The target is a response regulator receiver protein from the Terrabacteria group, and the sequence used here may be just one domain of it. The binding site spans helices, a strand and the adjoining loops, and mixes hydrophobic patches with charged side chains. The binder is a nanobody of 126 residues.

Target sequence: MNRKILIVDDEEDVRAIAKLGLEMAAGWNVLTASSGQEALKVAATHKPDVILLDMMMPDMDGRATLQQLKANPATKKIPVILLTAKLQQSDRESFTDMDVAAIFAKPFRPLKLAEQINEVLVAL

Starting nanobody sequence: QVQLQESGGGLVQAGGSLRLSCAASGNTFSIKSMGWYRQAPGKERELVASILSDGGTDYADSVKGRFTISRDNAKNTVYLQMNSLKPEDTAVYYCAAGEGSVRIIGGRLRGFMDYWGQGTQVTVSS

Folding the sequences together gives this model.
């Protein structure tokens, strides 16, 4: 299935390797944003099927970005997957209060990312 | 890469017990979860039990109270103690391991599995 994916991460290397992995494994249409503010604009304009959202970004972090995505009728239905390096059990309780479909560990396997995203989307 | 090797499967009468083992080798420091899935003939693979490196466990409703998952972190080995076995437990049991990603299904966290064993047959006769 052709999908449009928005990857939001302030680190260029993360955006590049994720984009390459999704394009190579699935041929998906991959959009990127380097900040939360850019992500809001890209999501509202292009209405991706799913947003991969980094938790730790300067200025507007992943939690703040998620809140604005879910407050906007144009983007609130778009599933969000968080990206984080911290997946300890104590952190997991805070994630169940967030309106997200999944939380992926960083570092991720670029060529496996599409399969993981599909598993999330099929289960919705 | 991580390699998973299951053992302990076999034939057992209903009401009996088996203990499955799964040893992980290779690049195991990235593993945050391990677990067991099963697939009966003509059915989809389903979660049986999983355990996080910090000890948190999750069980399928169909096995709660009968099966116990445990982990030996020093040996990178996970065990499944299966008690009160029923014929419907007959399946190929797969060991799986994940690097910590989770999805949220119905308000519950369910881990992704990145590595899979080749499976071990469990047959429960009536």
């Amino acid at each position: 299935m052709n999908r449009k994916i928005l990857i939001v991460d302030d680190e260029e290397d993360v955006r590049a390797i994720a984009k390459l992995g999704l394009e190579m494994a699935a041929g998906w249409n991959v959009l990127t944003a380097s900040s939360g503010q850019e992500a809001l604009k890209v999501a509202a304009t292009h209405k991706p099927d799913v947003i991969l959202l980094d938790m730790m970004m300067p200025d507007m972090d992943g939690r703040a970005t998620l809140q604005q995505l879910k407050a906007n009728p144009a983007t609130k239905k778009i599933p969000v997957i968080l990206l984080t390096a911290k997946l300890q059990q104590s952190d997991r309780e805070s994630f169940t209060d967030m309106d997200v479909a999944a939380i992926f560990a960083k570092p991720f396997r670029p060529l496996k990312l599409a399969e993981q995203i599909n598993e999330v989307l099929v289960a919705l | 890469q991580v390699q998973l090797q299951e053992s302990g499967g076999g034939l057992v009468q209903a009401g009996g017990s088996l203990r499955l083992s799964c040893a992980a080798s290779g690049n195991t420091f990235s593993i945050k979860s391990m677990g067991w899935y099963r697939q009966a003939p003509g059915k989809e693979r389903e979660l049986v039990a999983s355990i996080l490196s910090d000890g948190g466990t999750d069980y399928a409703d169909s096995v709660k109270g009968r099966f116990t998952i445990s982990r030996d972190n020093a040996k990178n080995t996970v065990y499944l103690q299966m008690n009160s076995l029923k014929p419907e437990d007959t399946a190929v049991y797969y060991c799986a391991a994940g690097e910590g990603s989770v999805r949220i299904i119905g308000g519950r966290l369910r881990g992704f599995m990145d590595y899979w064993g080749q499976g071990t047959q469990v047959t429960v006769s009536s």

Numbering runs sequentially along each chain rather than following an antibody scheme. All structures and outcomes are computed, and none has been confirmed by experiment. Each candidate carries mutations in the binder and is compared with the template, the best design up to that point.

In the starting model, CDR3 supplies most of the interface. Binder S101, V102 and I104 hydrogen-bond to the backbone of target A105, I103 and A101, respectively, much as a neighboring strand would. Binder F112 rests on target F104, Q116, E119 and V120, and binder L109 on target R92 and T96. From CDR2, L52 lies against target R92 and D54 against target Q89.

With S33D in CDR1, the binder is predicted to bind the target far more tightly. The serine has no stable partner, whereas the aspartate forms a salt bridge with R92 on a target helix. Binder G100 also gains a backbone hydrogen bond to that arginine, and binder L109 now meets target E93. A short acidic side chain probably both offsets the arginine's charge and holds it where CDR3 can reach it. This candidate becomes the template.

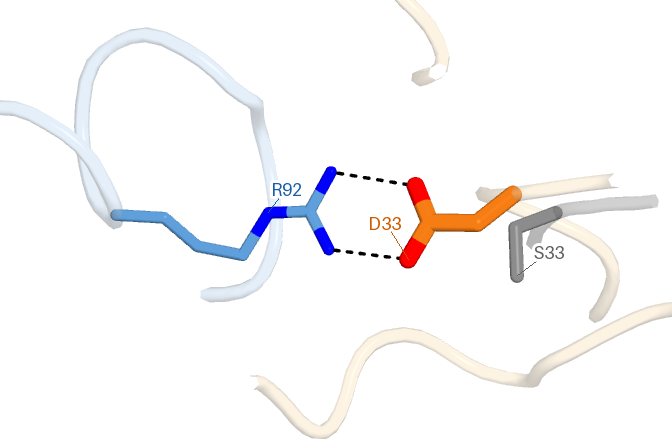
S33D beside target R92, with the old side chain in gray, the new one in orange and target residues in blue. The close-ups each come from a single predicted structure, whose polar contacts are dashed; the text counts only contacts that most of the models share.

The candidate combining D33N with L52P in CDR2 is a worse predicted binder than the template. Asparagine gives up the salt bridge to target R92, and proline only grazes target Q89, against which the leucine packs in the template. Binder G100 and V102 also lose their hold on target R92, and binder R103 leaves target V120. This pair alone cannot show which mutation is responsible.

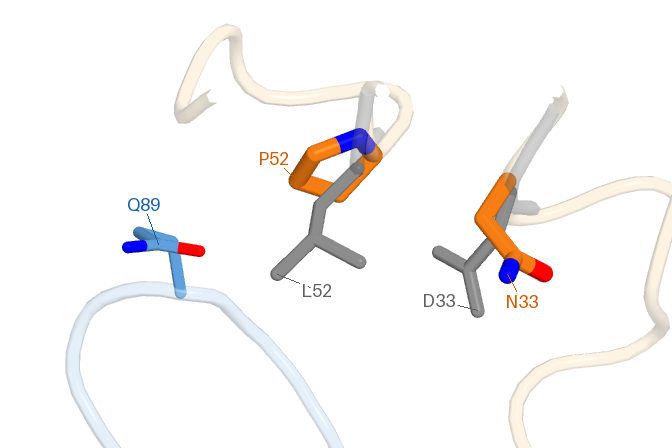
L52P and D33N with target Q89, the old binder laid onto the new pose.

The computed effect of D33N together with F112Q in CDR3 is strongly unfavorable. The candidate cannot be placed reliably on the target, so its contacts are unknown. Besides removing the charge that pairs with target R92, it puts a polar amide where phenylalanine covers target F104 and V120, plausibly weakening separate parts of the interface at once.

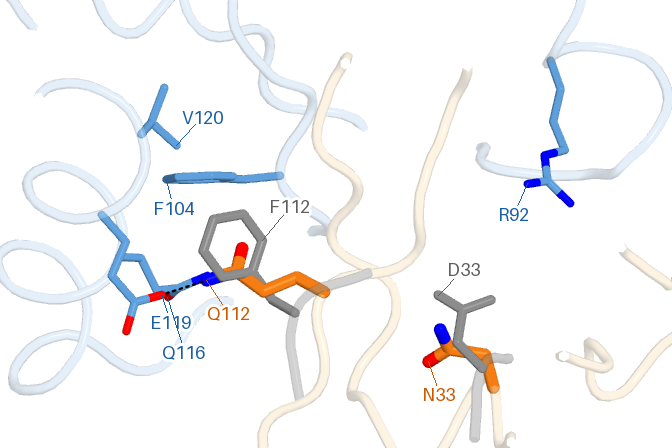
F112Q and D33N with target R92, F104, Q116, E119 and V120.

With D33N alone, the modelled binding is weaker than the template's. Asparagine is close to aspartate in size and shape, yet makes no lasting contact, which points to charge as the useful property. The same contacts of binder G100, V102 and R103 disappear as in the L52P pair, so those losses do not require the proline. The larger decline of the F112Q pair suggests that glutamine at 112 adds a penalty of its own.

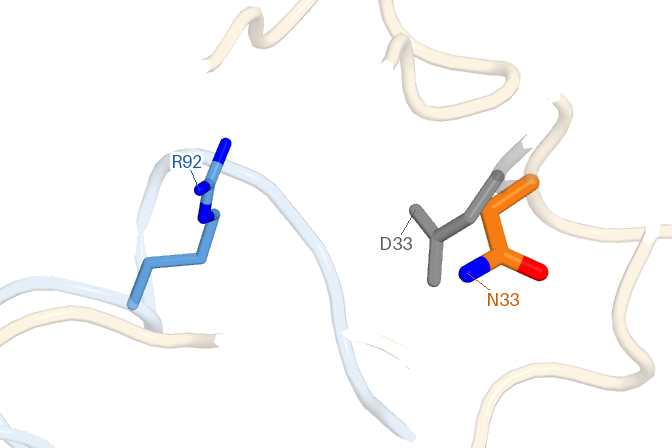
D33N with target R92.

With G100R in CDR3, the binder is expected to bind far less tightly, and no dependable pose emerges. The template's glycine makes a backbone hydrogen bond to target R92. An arginine here may be too bulky for so close an approach, and it would bring positive charge near a positive partner.

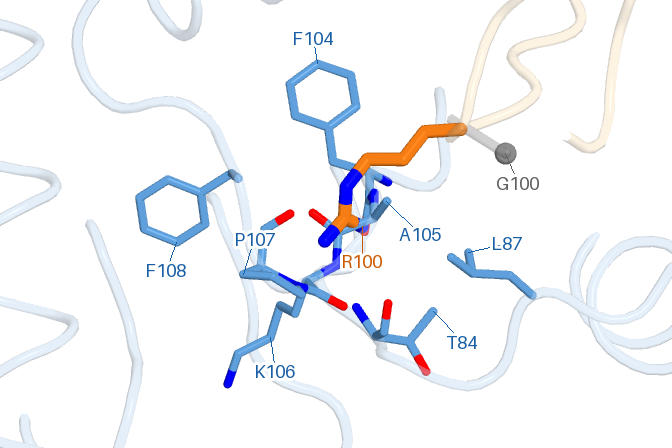
G100R laid onto the template's pose, with target residues including L87, F104, A105 and P107.

The candidate carrying D33R and, in CDR3, E99K is a much worse binder by prediction. In the template, binder D33 and E99 form salt bridges with target R92 and R109, respectively. Reversing both charges would be expected to turn attraction into repulsion, although the pose is too uncertain to show this and the individual effects are not separated.

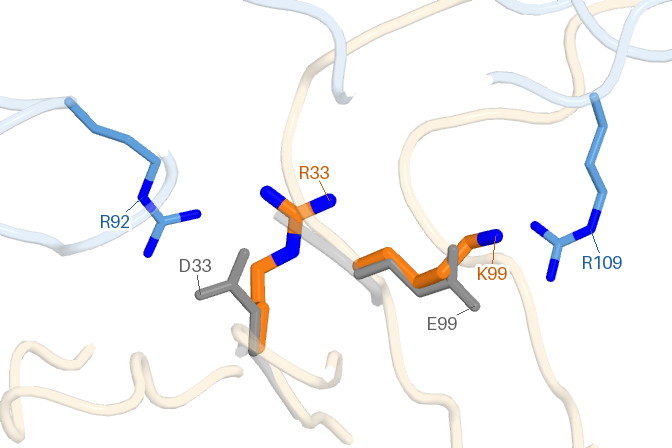
E99K and D33R laid onto the template's pose, with target R92 and R109.

The predicted effect of D114M, late in CDR3, is unfavorable. The aspartate forms a salt bridge with target R109, while methionine merely brushes target R109 and K112. Binder R103 and I104 also lose packing against target V120 and A101, respectively. A neutral, hydrophobic side chain seems a poor match for this basic patch.

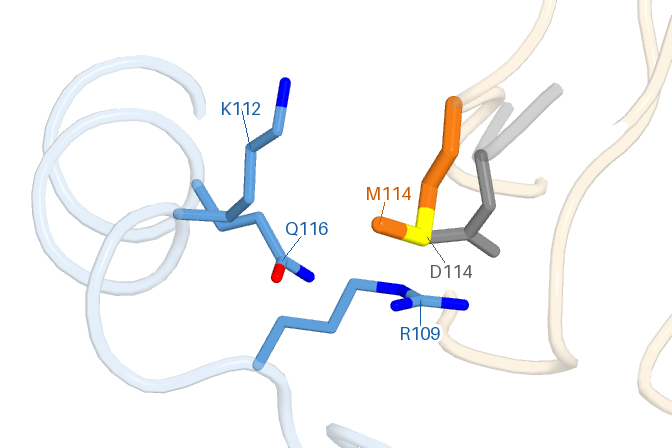
D114M with target R109, K112 and Q116.

In the model, the candidate with R103Q and F112L, both in CDR3, binds more strongly than the template. Where arginine packs on target V120, glutamine hydrogen-bonds to that residue's backbone. Leucine keeps the phenylalanine's contacts with target F104, Q116 and E119, though not V120, so an aromatic ring appears unnecessary. Binder K32 and E99 pick up target Q88, while binder L52 and D54 leave target Q89 and binder I104 loses packing on target A101. The gain cannot be assigned to either mutation, and both pass into the new template.

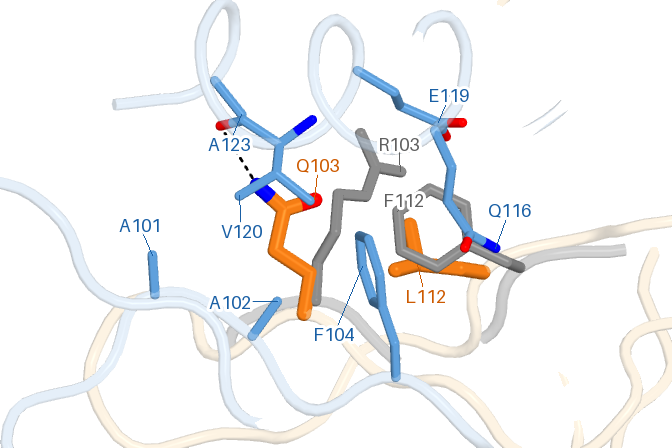
F112L and R103Q with target residues including F104, Q116, E119 and V120.

With I104E in CDR3, the binder is predicted to bind far less tightly and has no well-defined pose. The isoleucine sits against target F95 and I103 while its backbone pairs with target A101. Glutamate could in principle keep that pairing, but burying its charge among hydrophobic side chains is likely to be costly.

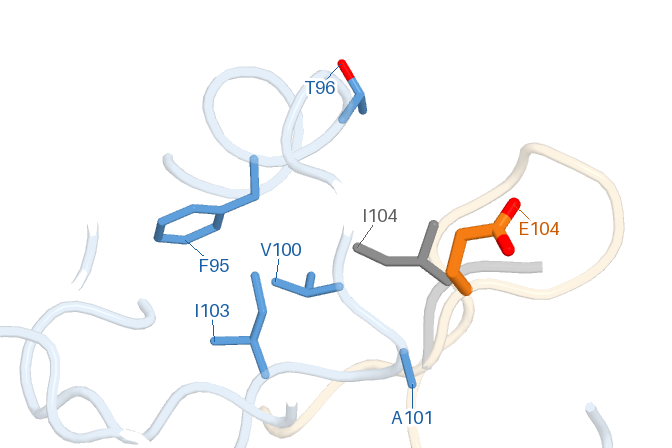
I104E with target F95, T96, V100, A101 and I103.

The D114Y candidate is a worse computed binder than the template. Here the aspartate engages target R109 through a salt bridge, a backbone hydrogen bond and packing, and also hydrogen-bonds to target Q116. Tyrosine hydrogen-bonds to and packs on Q116 but lets go of R109. The contacts with target Q88 vanish, and new ones, including a salt bridge from binder E99 to target R109, do not compensate. As with methionine, the missing negative charge is a likely cause.

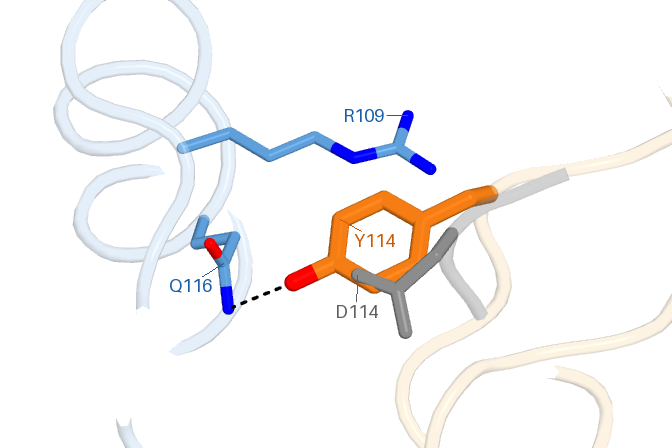
D114Y with target R109 and Q116.

The modelled effect of S30A in CDR1 together with I104L is unfavorable. The serine only skims target Q88, and alanine makes no consistent contact. Leucine preserves the backbone pairing with target A101 but packs on target T96 and V100 instead of F95 and I103. Binder K32 and E99 lose target Q88, while binder L52 reaches target Q89 and binder S101 reaches target Q116. The shifted packing suggests that side-chain shape matters at 104, but a contribution from S30A cannot be excluded.

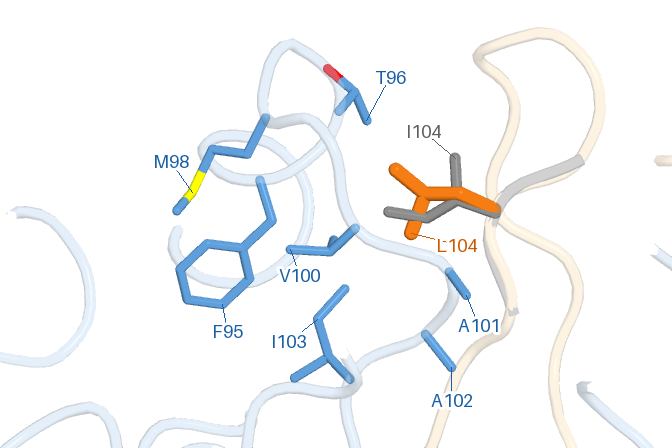
I104L with target residues including F95, T96, V100 and I103.

The I104G candidate is predicted to bind much less strongly than the template, with no trustworthy pose. Glycine leaves nothing to pack against target F95 and I103, and may loosen the backbone that pairs with target A101. Taken with the glutamate result, this suggests that the position needs hydrophobic bulk.

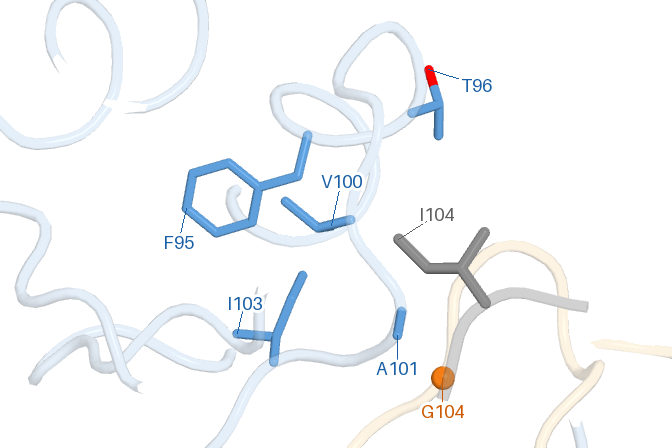
I104G with target F95, T96, V100, A101 and I103.

With Q103L, the binder is expected to bind far less tightly, and its placement becomes uncertain. Leucine cannot make the glutamine's side-chain hydrogen bond to the backbone of target V120. Arginine and glutamine both give well-defined complexes, so a long side chain with a polar tip may be what suits this position.

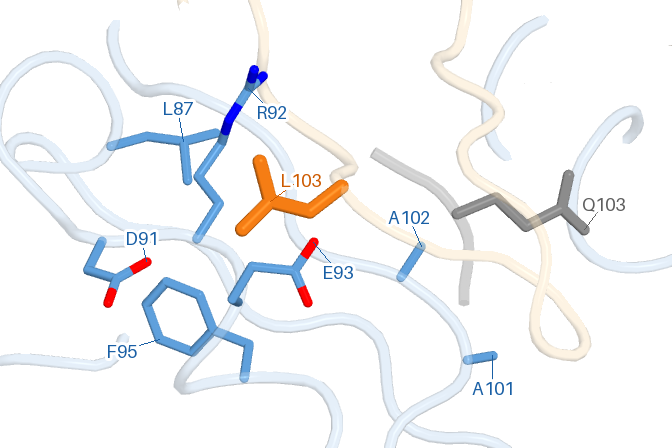
Q103L laid onto the template's pose, with target residues including R92, F95, A101 and A102.

The candidate with E99K alone is a worse predicted binder than the template. A backbone hydrogen bond between binder 99 and target Q88 gives way to one with the backbone of target P107, and binder K32 also loses Q88. The glutamate has no salt bridge in this template, so none is broken, but lysine may be unwelcome near target R109.

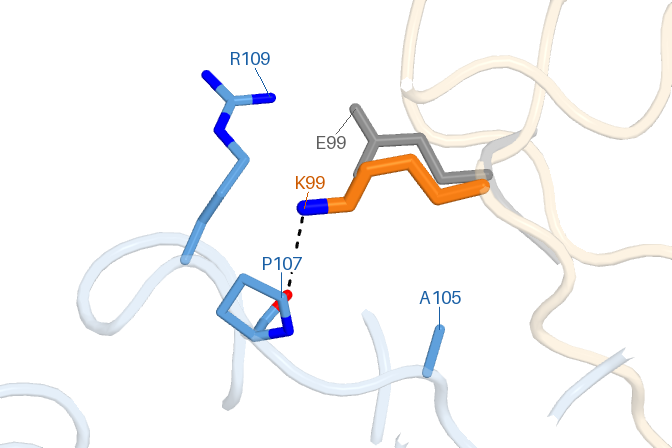
E99K with target A105, P107 and R109.

The computed effect of G107F in CDR3 is strongly unfavorable, and no reliable pose is found. The glycine makes only glancing contact with target T96, so the template's contacts explain little. The loop may depend on a backbone conformation that favors glycine, or may lack room for a ring.

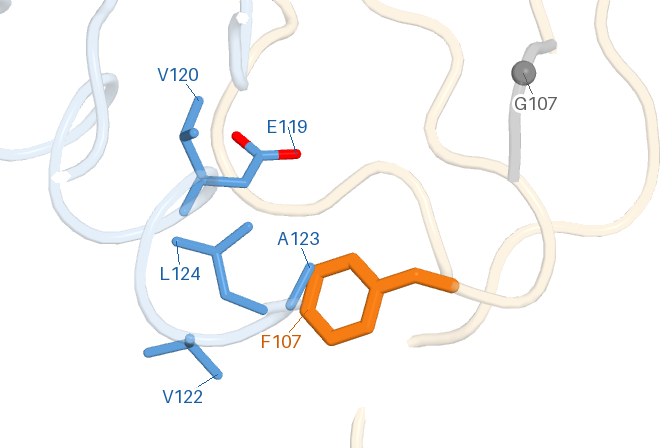
G107F laid onto the template's pose, with target E119, V120, V122, A123 and L124.

With G111P in CDR3, modelled binding is stronger than the template's. Neither glycine nor proline makes a sustained contact with the target, so the benefit is presumably indirect, perhaps from stiffening the loop next to binder L112. Binder D54 regains target Q89, and binder S101 hydrogen-bonds to target Q116. The contacts of binder K32 and E99 with target Q88 are lost, which suggests that they are dispensable. This candidate becomes the template.

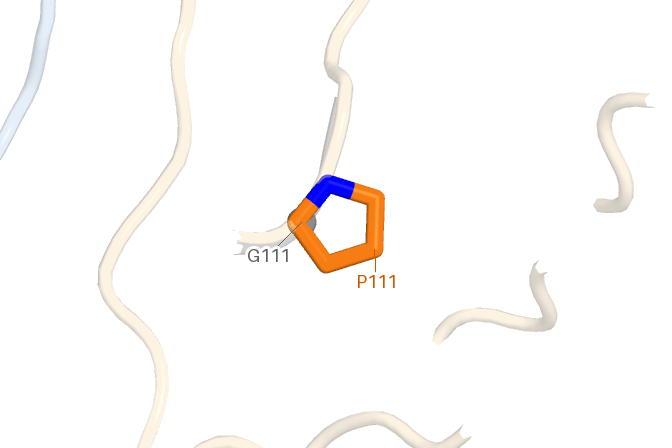
G111P, with no target residue close enough to be drawn.

With K32G in CDR1, the binder is predicted to bind less tightly. The lysine packs on target L87, and glycine offers no replacement. The lysine's hydrocarbon stem probably supplies useful nonpolar contact, though added flexibility beside binder D33 could also contribute.

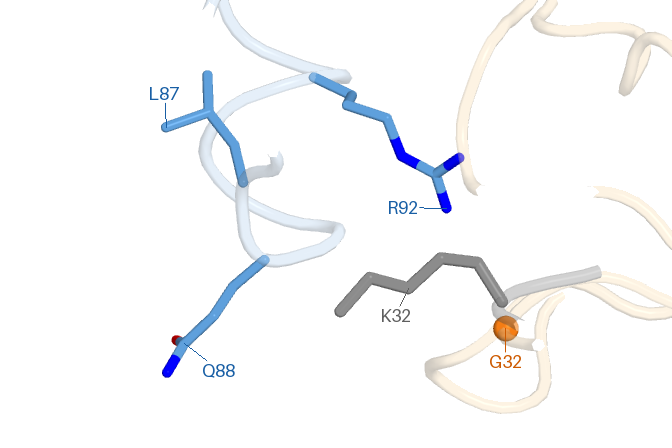
K32G with target L87, Q88 and R92.

The candidate with D33Y and E99S is a far worse computed binder than the template. Tyrosine hydrogen-bonds to and packs on target R92 but cannot form a salt bridge. At 99, faint contact with target L87 and A105 shrinks to A105 alone. In CDR2, S53 loses its hydrogen bond to target R92, and D54 moves away from target Q89 and the like-charged E93, while binder D114 gains a hydrogen bond to target Q116. The result fits a need for negative charge at 33, although E99S may share the cost.

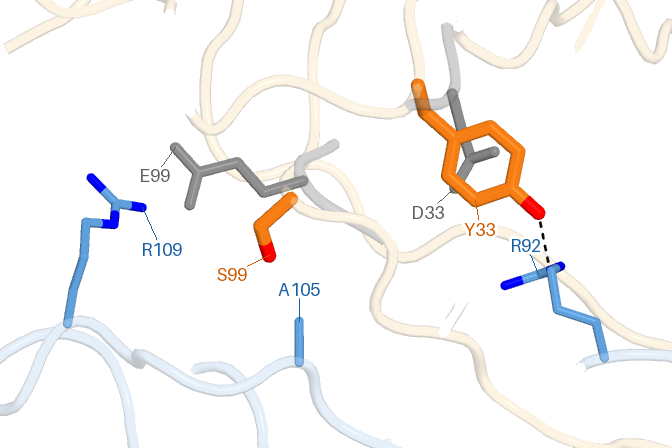
D33Y and E99S with target R92, A105 and R109.

The best design overall carries S33D, R103Q, G111P and F112L. It is predicted to bind far better than the starting nanobody, and its interface is modelled with confidence.

Final nanobody sequence: QVQLQESGGGLVQAGGSLRLSCAASGNTFSIKDMGWYRQAPGKERELVASILSDGGTDYADSVKGRFTISRDNAKNTVYLQMNSLKPEDTAVYYCAAGEGSVQIIGGRLRPLMDYWGQGTQVTVSS

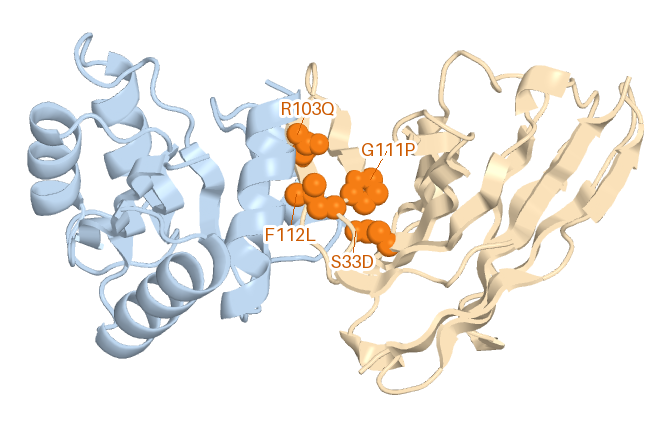
The final complex, with the target in pale blue, the binder in pale orange and side chains that differ from the start as orange spheres.

The predictions favor a binder that surrounds target R92, with aspartate at binder 33 for the salt bridge, glycine at 100 for a close backbone approach, and support from binder S53, V102 and L109. They also favor a CDR3 that runs along the backbone of target A101 to A105, with isoleucine at 104 against target F95 and I103, a hydrophobic residue such as leucine at 112 against target F104, and a polar residue such as glutamine at 103 beside target V120. Around this core, the preferred binder residues are lysine at 32, glycine at 107, proline at 111, and acids at 99 and 114, although neither acid holds a salt bridge in the final model. The changes they disfavor are removing the negative charge at 33 or 114, introducing positive charge at 99 or 100, making 104 charged or very small, placing leucine at 103, and putting bulky side chains in place of the glycines at 100 and 107.